Antibody Fv design against an archaeal ACT domain-containing protein

The target is an ACT domain-containing protein from a Euryarchaeota archaeon.

Target sequence: MSLLRGVVSLKQFEIFIKNRPGELARVAEALAANGINIVAIASERTRKPMIKIVTNDEQSTQSALSNGKFKFEEHELIVLELSDSPGELVKIARKLANRGLNVESIHILGRQDEYTRIGIVVDNIEKAKDALRL

Starting design, numbered sequentially along its heavy (H:) and light (L:) chains: VH: EVQLVESGGGLIQPGGSLRLSCAASGLTLSDNRMSWVRQAPGKGLEWVSVLLKSGKTYYAGSVKGRFTISRDNSKNTLYLQMNSLRAEDTAVYYCARVDEFYSMDVWGQGTTVTVSS VL: DIQMTQSPSSLSASVGDRVTITCRASQSVWFLLNWYQQKPGKAPKLLIYAAKTLQSGVPSRFSGSGSGTDFTLTISSLQPEDFATYYCQQSDITSGFTFGPGTKVDIK

The two are predicted to dock like this:
Amino acid sequence: MSLLRGVVSLKQFEIFIKNRPGELARVAEALAANGINIVAIASERTRKPMIKIVTNDEQSTQSALSNGKFKFEEHELIVLELSDSPGELVKIARKLANRGLNVESIHILGRQDEYTRIGIVVDNIEKAKDALRL
Amino acid sequence: EVQLVESGGGLIQPGGSLRLSCAASGLTLSDNRMSWVRQAPGKGLEWVSVLLKSGKTYYAGSVKGRFTISRDNSKNTLYLQMNSLRAEDTAVYYCARVDEFYSMDVWGQGTTVTVSS
Amino acid sequence: DIQMTQSPSSLSASVGDRVTITCRASQSVWFLLNWYQQKPGKAPKLLIYAAKTLQSGVPSRFSGSGSGTDFTLTISSLQPEDFATYYCQQSDITSGFTFGPGTKVDIK
């Protein structure tokens, strides 16, 4: 039986952009100018265009985005280390669903030799921590 | 319930060799990452080596080429083979379990190695 | 190689005081920063892992904060059993595991 170890130690930044070319570049340039690496990124271009990122320096990210006058929100991530076994994500998804929790986003944060690290944003972080026994 | 017990320390002359053992109970070594950490008298903690579940190993620069971390799964025992010992290797040597966030959440009691003429 | 520093190297405090210890990494270690307590003659004990997650069984007066290069361990109200040496440790495995030099907390 694998025992999941999870922490709430990271944040996702959700950056609201205009629906036009060059917006990703504008965000990326602001972060790069401040020496900030993007660990994970996803974009959404539907009714409310946005870029969701996880970075390696949250304090600097917050400052860089504020100084660049970007509109953004911060969301706590539940960080999990998934073993190299099929079905690990299914177990997590079922535990959250059984508690009526929605996953707002999922990021692959990297691979260690033995695990895939993921970050998830959920609609109720305290319920999710309880559901995952964190 | 999880216990790590180091042994094999002692007094040895410079240039000598010594093998430390860390007997584990309440955990299976092949399912865990394990590390050695040392502490010279009156000094801070110094990481020595880590053995990953995959068998991959990493070493501090100060011991690379002289020390070898290994395990024997049938005996559930971790080893540190120390060759070409120097006076600066004098320390208490701890074994520790390393978790998914690479923290050392279980420690042994330590075994003392003294390298002197 | 990642260099770790701690400040202060030692401090004296009274029971009930709020104690703050800082740890700085020479480059970002993300959230991969752990804190340990060590009493004389004893093995270290994990207090906090992943920057701010309290290890099971550790009193809630201990807390961790920070990300990237700058991290803080706080003891909100110092107790007699908290007089010890505290170490930070970065745990980005590609850089090895590097401990800070330690902060000794003594009775004033």
């Amino acid at each position: 039986m694998s025992l999941l170890r999870g922490v709430v130690s990271l944040k996702q930044f959700e950056i609201f952009i205009k629906n036009r070319p060059g917006e990703l570049a504008r965000v990326a340039e602001a972060l790069a100018a401040n020496g900030i690496n993007i660990v994970a990124i996803a974009s959404e271009r539907t009714r409310k265009p946005m870029i969701k990122i996880v970075t390696n320096d949250e304090q600097s990210t917050q400052s860089a985005l504020s100084n660049g006058k970007f509109k953004f929100e911060e969301h706590e991530l539940i960080v999990l280390e998934l073993s190299d076994s099929p079905g690990e994500l299914v177990k997590i998804a079922r535990k959250l669903a059984n508690r009526g929790l929605n996953v707002e986003s999922i990021h692959i944060l990297g691979r260690q030799d033995e695990y895939t690290r993921i970050g998830i944003v959920v609609d109720n972080i305290e319920k999710a921590k309880d559901a995952l026994r964190l | 319930e999880v216990q790590l017990v180091e042994s094999g320390g002692g007094l040895i002359q410079p240039g000598g060799s010594l093998r430390l053992s860390c007997a584990a109970s309440g955990l299976t070594l092949s399912d865990n990452r394990m590390s050695w950490v040392r502490q010279a008298p009156g000094k801070g903690l110094e990481w020595v080596s880590v053995l990953l579940k995959s068998g991959k190993t990493y070493y501090a620069g100060s011991v690379k080429g002289r020390f070898t971390i290994s395990r024997d799964n049938s005996k559930n025992t971790l080893y540190l083979q120390m060759n070409s010992l120097r006076a600066e290797d004098t320390a208490v040597y701890y074994c520790a379990r390393v978790d998914e966030f690479y923290s050392m959440d279980v420690w042994g009691q330590g075994t003392t190695v003294t390298v002197s003429s | 190689d990642i260099q770790m520093t701690q400040s202060p190297s030692s401090l004296s405090a009274s029971v009930g005081d709020r104690v703050t210890i800082t740890c700085r990494a020479s480059q970002s270690v993300w959230f991969l920063l752990n804190w340990y307590q060590q009493k004389p003659g004893k093995a270290p004990k994990l207090l906090i892992y992943a920057a701010k997650t309290l290890q099971s069984g550790v009193p809630s007066r201990f807390s961790g904060s920070g990300s990237g290069t700058d991290f803080t361990l706080t003891i909100s109200s110092l107790q007699p059993e908290d007089f010890a040496t505290y170490y930070c440790q970065q745990s980005d495995i590609t850089s090895g595991f590097t401990f800070g030099p330690g902060t000794k907390v003594d009775i004033k």

Every structure and binding outcome here comes from computation, not experiment.

Round 1. The mutations are H:D99E + L:Q55E + L:D92K. In CDR-H3, H:D99 forms a salt bridge with target R5, which L:Q55 only grazes, while L:D92 has no stable contact. The variant ranks worse than the starting design. Its placement on the target is uncertain, so no new contacts can be read and no single mutation can be blamed.

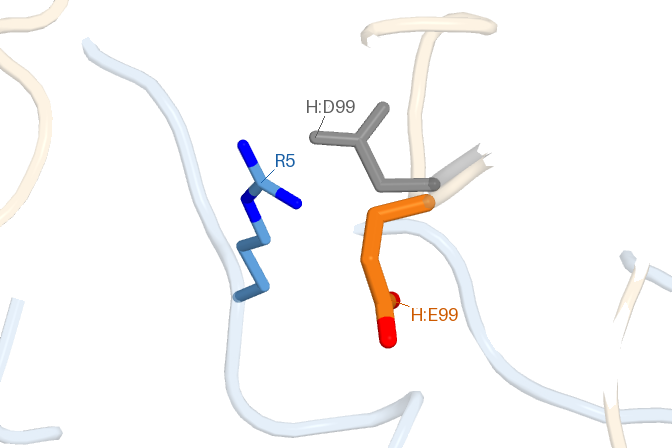
H:D99E beside target R5, with the old side chain in gray, the new one in orange and target residues in blue. Here and below, any dashes link polar atoms that lie close in one sampled model; only those that persist from model to model count as bonds in the text.

Round 2. H:L52H + H:E100Q + L:Y49E + L:A50W is applied to the starting design. H:L52 rests against target D113, and H:E100 pairs with R5 and touches E81. Framework residue L:Y49 hydrogen-bonds to R5 and joins L:A50 against V7. Predicted affinity falls sharply. No reliable complex emerges, perhaps because tryptophan is too bulky beside V7 or because R5 loses its aromatic neighbor.

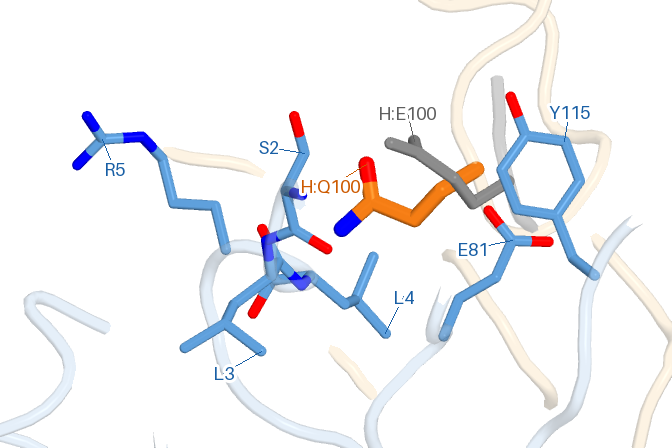
H:E100Q with target R5, E81 and Y115.

Round 3. H:D99E + L:F31M + L:A50L + L:K52R alters the aspartate paired with target R5 and the light-chain face. There, L:F31 touches target S9, L10 and R117, L:A50 sits against V7 with a backbone hydrogen bond to S9, and L:K52 touches S9. The predicted loss is large, so the starting design stays. The binding mode is unresolved, though crowding at L:50 is again plausible.

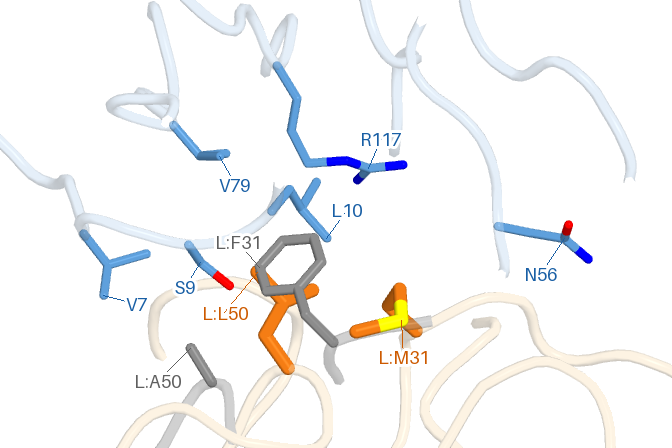
L:F31M and L:A50L with target V7, S9, L10 and R117.

Round 4. In H:E100A + L:Q55E + L:I93V, the first residue replaced pairs with target R5 but also lies against acidic E81. L:Q55 brushes R5, and L:I93 brushes Q112. Predicted affinity rises, making this the best design so far. H:A100 still touches R5, L:E55 supplies a new salt bridge to it, and L:V93 makes no steady contact. H:F101 gains contact with V79 and a backbone hydrogen bond to E81, while L:S28 loses its bond to N56. Moving the negative charge may satisfy R5 without repelling E81, although no mutation is isolated.

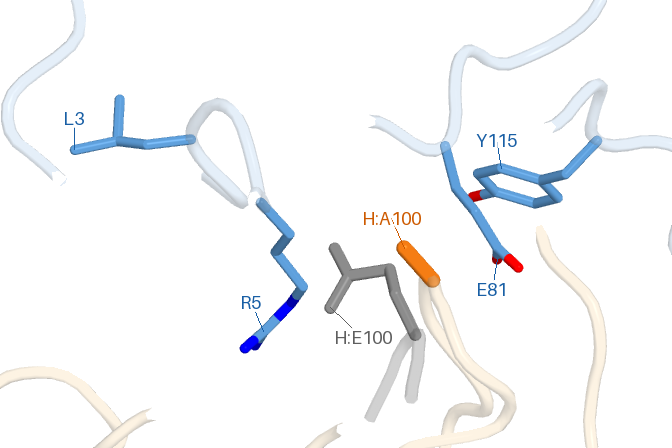
H:E100A with target R5, E81 and Y115.

Round 5. Next comes H:Y58M + L:F31R + L:D92S. H:Y58 is at the fringe of target D113, L:F31 leans on L10, and L:D92 has no regular partner. The variant ranks far worse and cannot be placed with confidence. One possible cause is that a charged arginine poorly replaces a phenyl ring against hydrophobic L10.

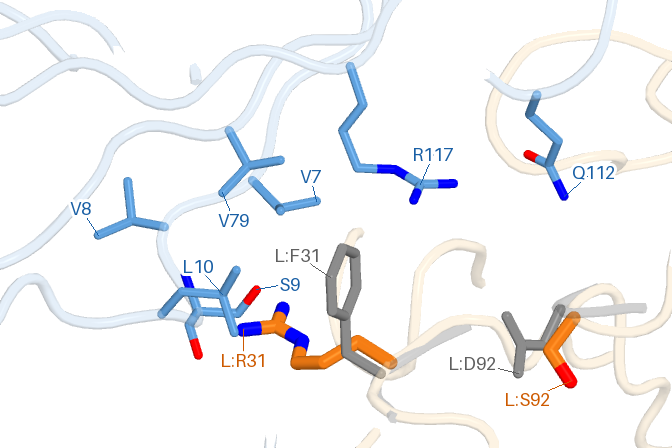
L:F31R and L:D92S overlaid on the earlier design's pose, with target S9, L10, Q112 and R117.

Round 6. H:D99E, on its own, lengthens an acidic side chain that forms a salt bridge with target R5. The result is a predicted gain, and the mutation is kept. H:E99 lies against R5 without the salt bridge. Elsewhere, H:R33 hydrogen-bonds to the D113 backbone, H:K53 bonds to S83 and H:F101 reaches L80, while L:T53 leaves V7. The benefit may therefore come from the heavy-chain loops settling differently. Rounds 1 and 3 carried this same mutation, so its companions or the background, which then included H:E100, probably mattered.

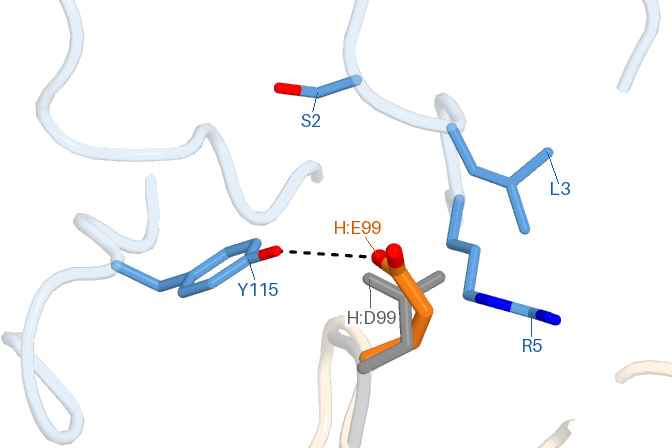
H:D99E with target L3, R5 and Y115.

Round 7. The set is H:L52A + H:S54R + H:A100G + L:V93P. H:L52 covers target D113 and E114, H:S54 hydrogen-bonds to E114, H:A100 touches R5 and Y115, and L:V93 now meets D113. Predicted affinity is lower than for the best design so far. H:R54 gains a salt bridge with D84 and L:P93 touches Q112, but H:A52 and H:G100 hardly reach the target. H:R33 also loses its bonds to the Q112 and D113 backbone. The new charge pair apparently cannot offset the looser fit.

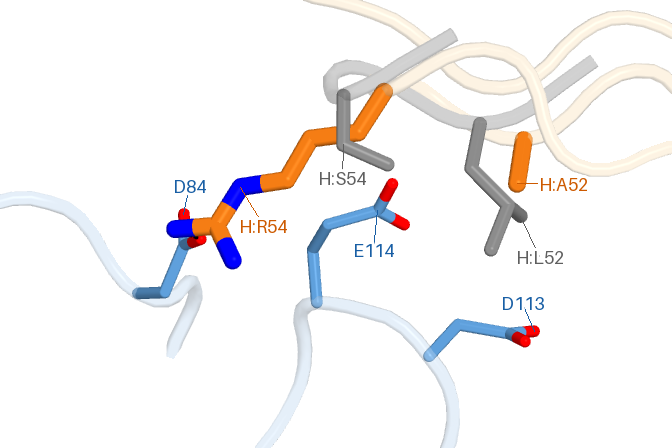
H:S54R and H:L52A with target D84, D113 and E114.

Round 8. Of the positions in H:L29F + H:K53G + L:D92K + L:F97L, only H:K53 is well engaged, hydrogen-bonding to target S83 and, through its backbone, to E114. L:D92 skims Q112, and the other two have no stable contact. The variant ranks better and becomes the best design so far. H:G53 keeps the backbone bond, L:K92 makes one to Q112, and H:F29 and L:L97 stay off the target. H:R33 trades its bonds to the target backbone for a salt bridge with E81, H:K56 pairs with D113, and H:Y58 settles against D113. Glycine may let CDR-H2 fit this acidic loop more closely, but the credit belongs to the whole set.

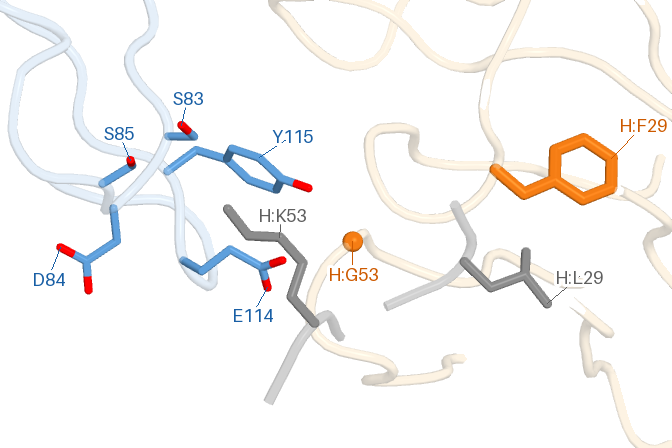
H:K53G and H:L29F with target S83, E114 and Y115.

Round 9. H:K56S + H:Y102N + L:L32Q replaces the lysine paired with target D113, a tyrosine that bonds to D113 and lies against Q112 and Y115, and a leucine touching R117. Predicted affinity falls. H:S56 loses contact and H:N102 retains little, although L:Q32 hydrogen-bonds to Q112 and R117. H:R33 switches from E81 to D113. The added polar bonds seem not to repay the lost aromatic packing and rearranged charge pairs.

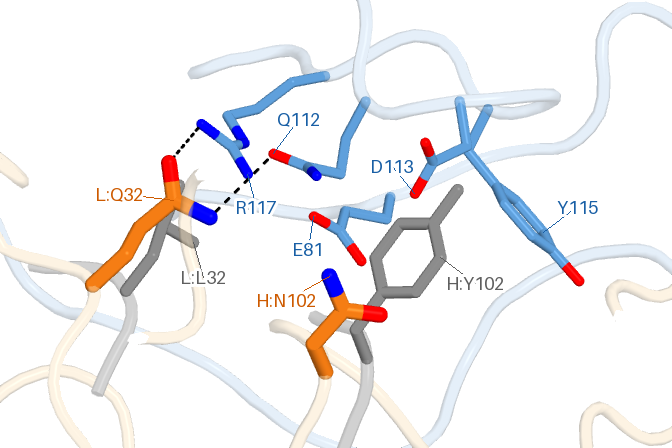
H:Y102N and L:L32Q with target Q112, D113, Y115 and R117.

Round 10. H:S54T + L:L32F + L:K52G changes a serine hydrogen-bonded to target E114, the leucine against R117 and the lysine against S9. A large predicted loss follows. L:F32 still meets R117, but H:T54 and L:G52 scarcely touch their partners. H:L52 and H:G53 also let go of E114, and H:K56 of D113. Threonine's extra methyl may disturb the CDR-H2 turn, though the light-chain mutations could contribute.

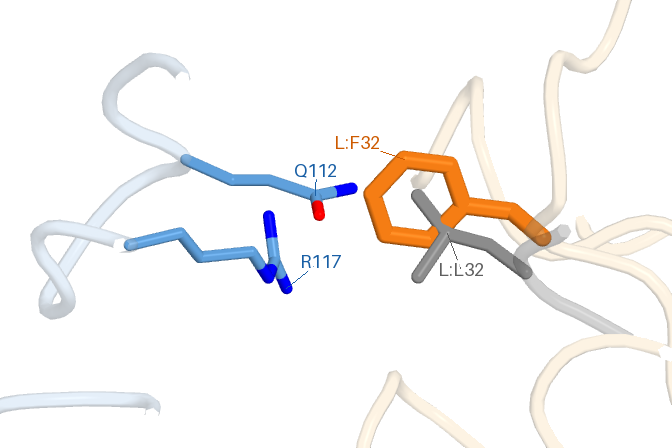
L:L32F with target Q112 and R117.

Round 11. The mutations are H:G53K + H:A100Y + L:W30F + L:L32G. H:G53 bonds to target E114 through its backbone, H:A100 sits against R5 and E81, L:W30 spans L10, V39 and N56, and L:L32 touches R117. Predicted affinity is much lower, and no dependable pose is found. Tyrosine may overfill the space at H:100, while the smaller CDR-L1 residues give up nonpolar surface.

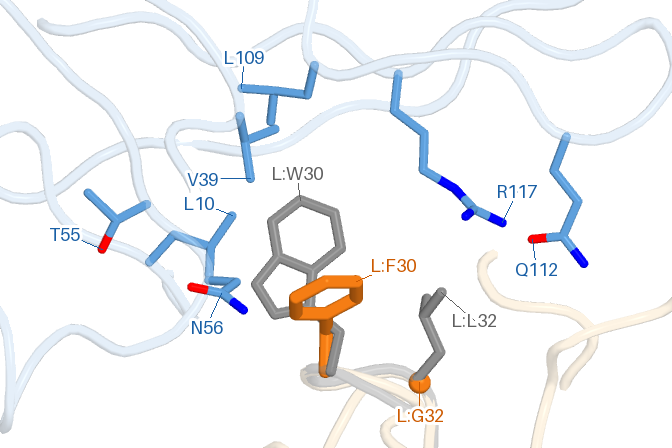
L:W30F and L:L32G overlaid on the earlier design's pose, with target L10, V39, N56 and R117.

Round 12. H:R33K + L:A50K + L:T53F affects the arginine that pairs with target E81 and rests on Y115, along with two CDR-L2 residues against V7. This design ranks far worse, with its position on the target left uncertain. Lysine may not reproduce arginine's reach and flat face, and larger residues may again crowd V7.

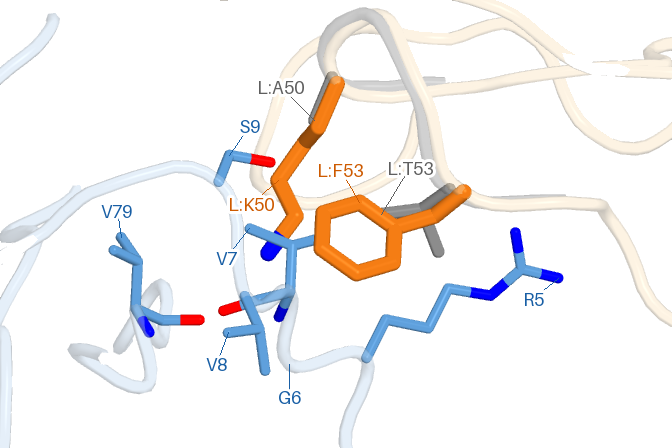
L:A50K and L:T53F overlaid on the earlier design's pose, with target R5, V7 and S9.

Round 13. In H:L52Y + H:Y58H + L:F31Y + L:L32W, the original H:L52 touches target D113 and E114, and H:Y58 hydrogen-bonds to D113. L:F31 contacts S9, L10 and V79, and L:L32 contacts R117. The outcome is a predicted loss. H:Y52 and H:H58 both bond to D113 and L:W32 stays on R117, but L:Y31 keeps only L10. The backbone bonds from H:G53 and H:S54 to E114 disappear, suggesting that the added bulk shifts CDR-H2.

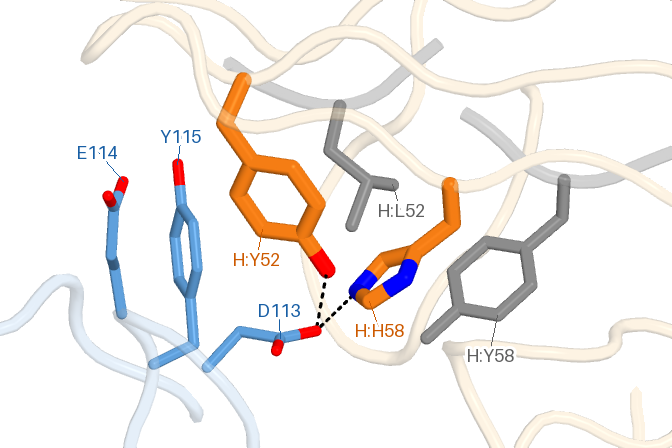
H:L52Y and H:Y58H with target D113, E114 and Y115.

Round 14. H:G53S + H:Y58D + H:Y102F + L:T94Y alters the glycine bonded to target E114 and three residues whose hydroxyls can serve D113, to which each hydrogen-bonds. Predicted affinity is lower. H:S53 adds a bond to E114 and L:Y94 holds D113, but H:D58 disengages and H:F102 only grazes Q112. H:R33 loses E81, and H:F101 loses L80 and R117. Removing both tyrosine hydroxyls and placing an acid near D113 probably weakens the modelled hold on this loop.

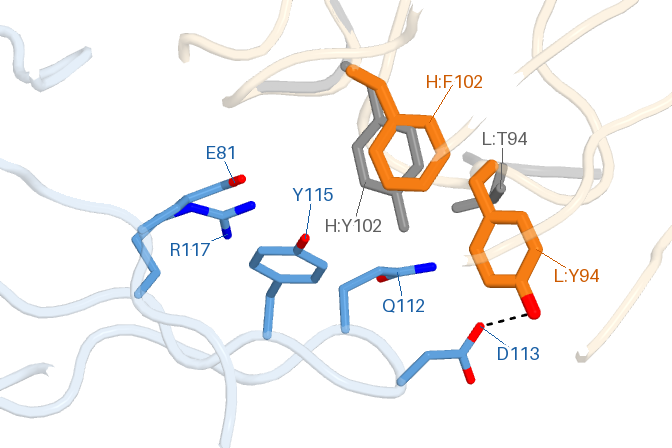
H:Y102F and L:T94Y with target Q112, D113 and Y115.

The best design overall comes from round 8. It carries H:L29F + H:K53G + H:D99E + H:E100A + L:Q55E + L:D92K + L:I93V + L:F97L, and its predicted affinity is far higher than at the start, with a confidently modelled interface.

Final design: VH: EVQLVESGGGLIQPGGSLRLSCAASGLTFSDNRMSWVRQAPGKGLEWVSVLLGSGKTYYAGSVKGRFTISRDNSKNTLYLQMNSLRAEDTAVYYCARVEAFYSMDVWGQGTTVTVSS VL: DIQMTQSPSSLSASVGDRVTITCRASQSVWFLLNWYQQKPGKAPKLLIYAAKTLESGVPSRFSGSGSGTDFTLTISSLQPEDFATYYCQQSKVTSGLTFGPGTKVDIK

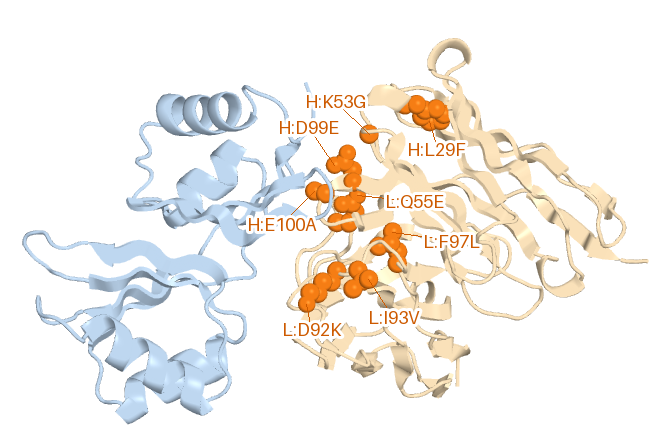
The whole final complex, with the target in pale blue, the binder in pale orange and side chains that differ from the start as orange spheres.

Around target R5, the predictions favor acids at L:55 and H:105, glutamate at H:99, and alanine at H:100, which also borders E81. Along target Q112 to Y115, they favor hydrogen-bonding and basic partners: tyrosines at H:58 and H:102, L:T94, H:K56, and a compact H:L52, H:G53, H:S54 turn against E114. H:R33 ties this region to E81.

The nonpolar surface is best served in these models by aromatic rings: H:F101 over target V7, V79 and L80, L:W30 over L10 and V39, L:F31 over L10 and V79, and L:Y49 by V7. Leucine at L:32 suits R117, and L:50 is best left small. The predictions argue against bulk beside V7, an acid next to D113 or E81, and trading close packing for an extra polar bond. Only H:D99E was tested alone, so the other preferences are inferred from combinations and modelled contacts.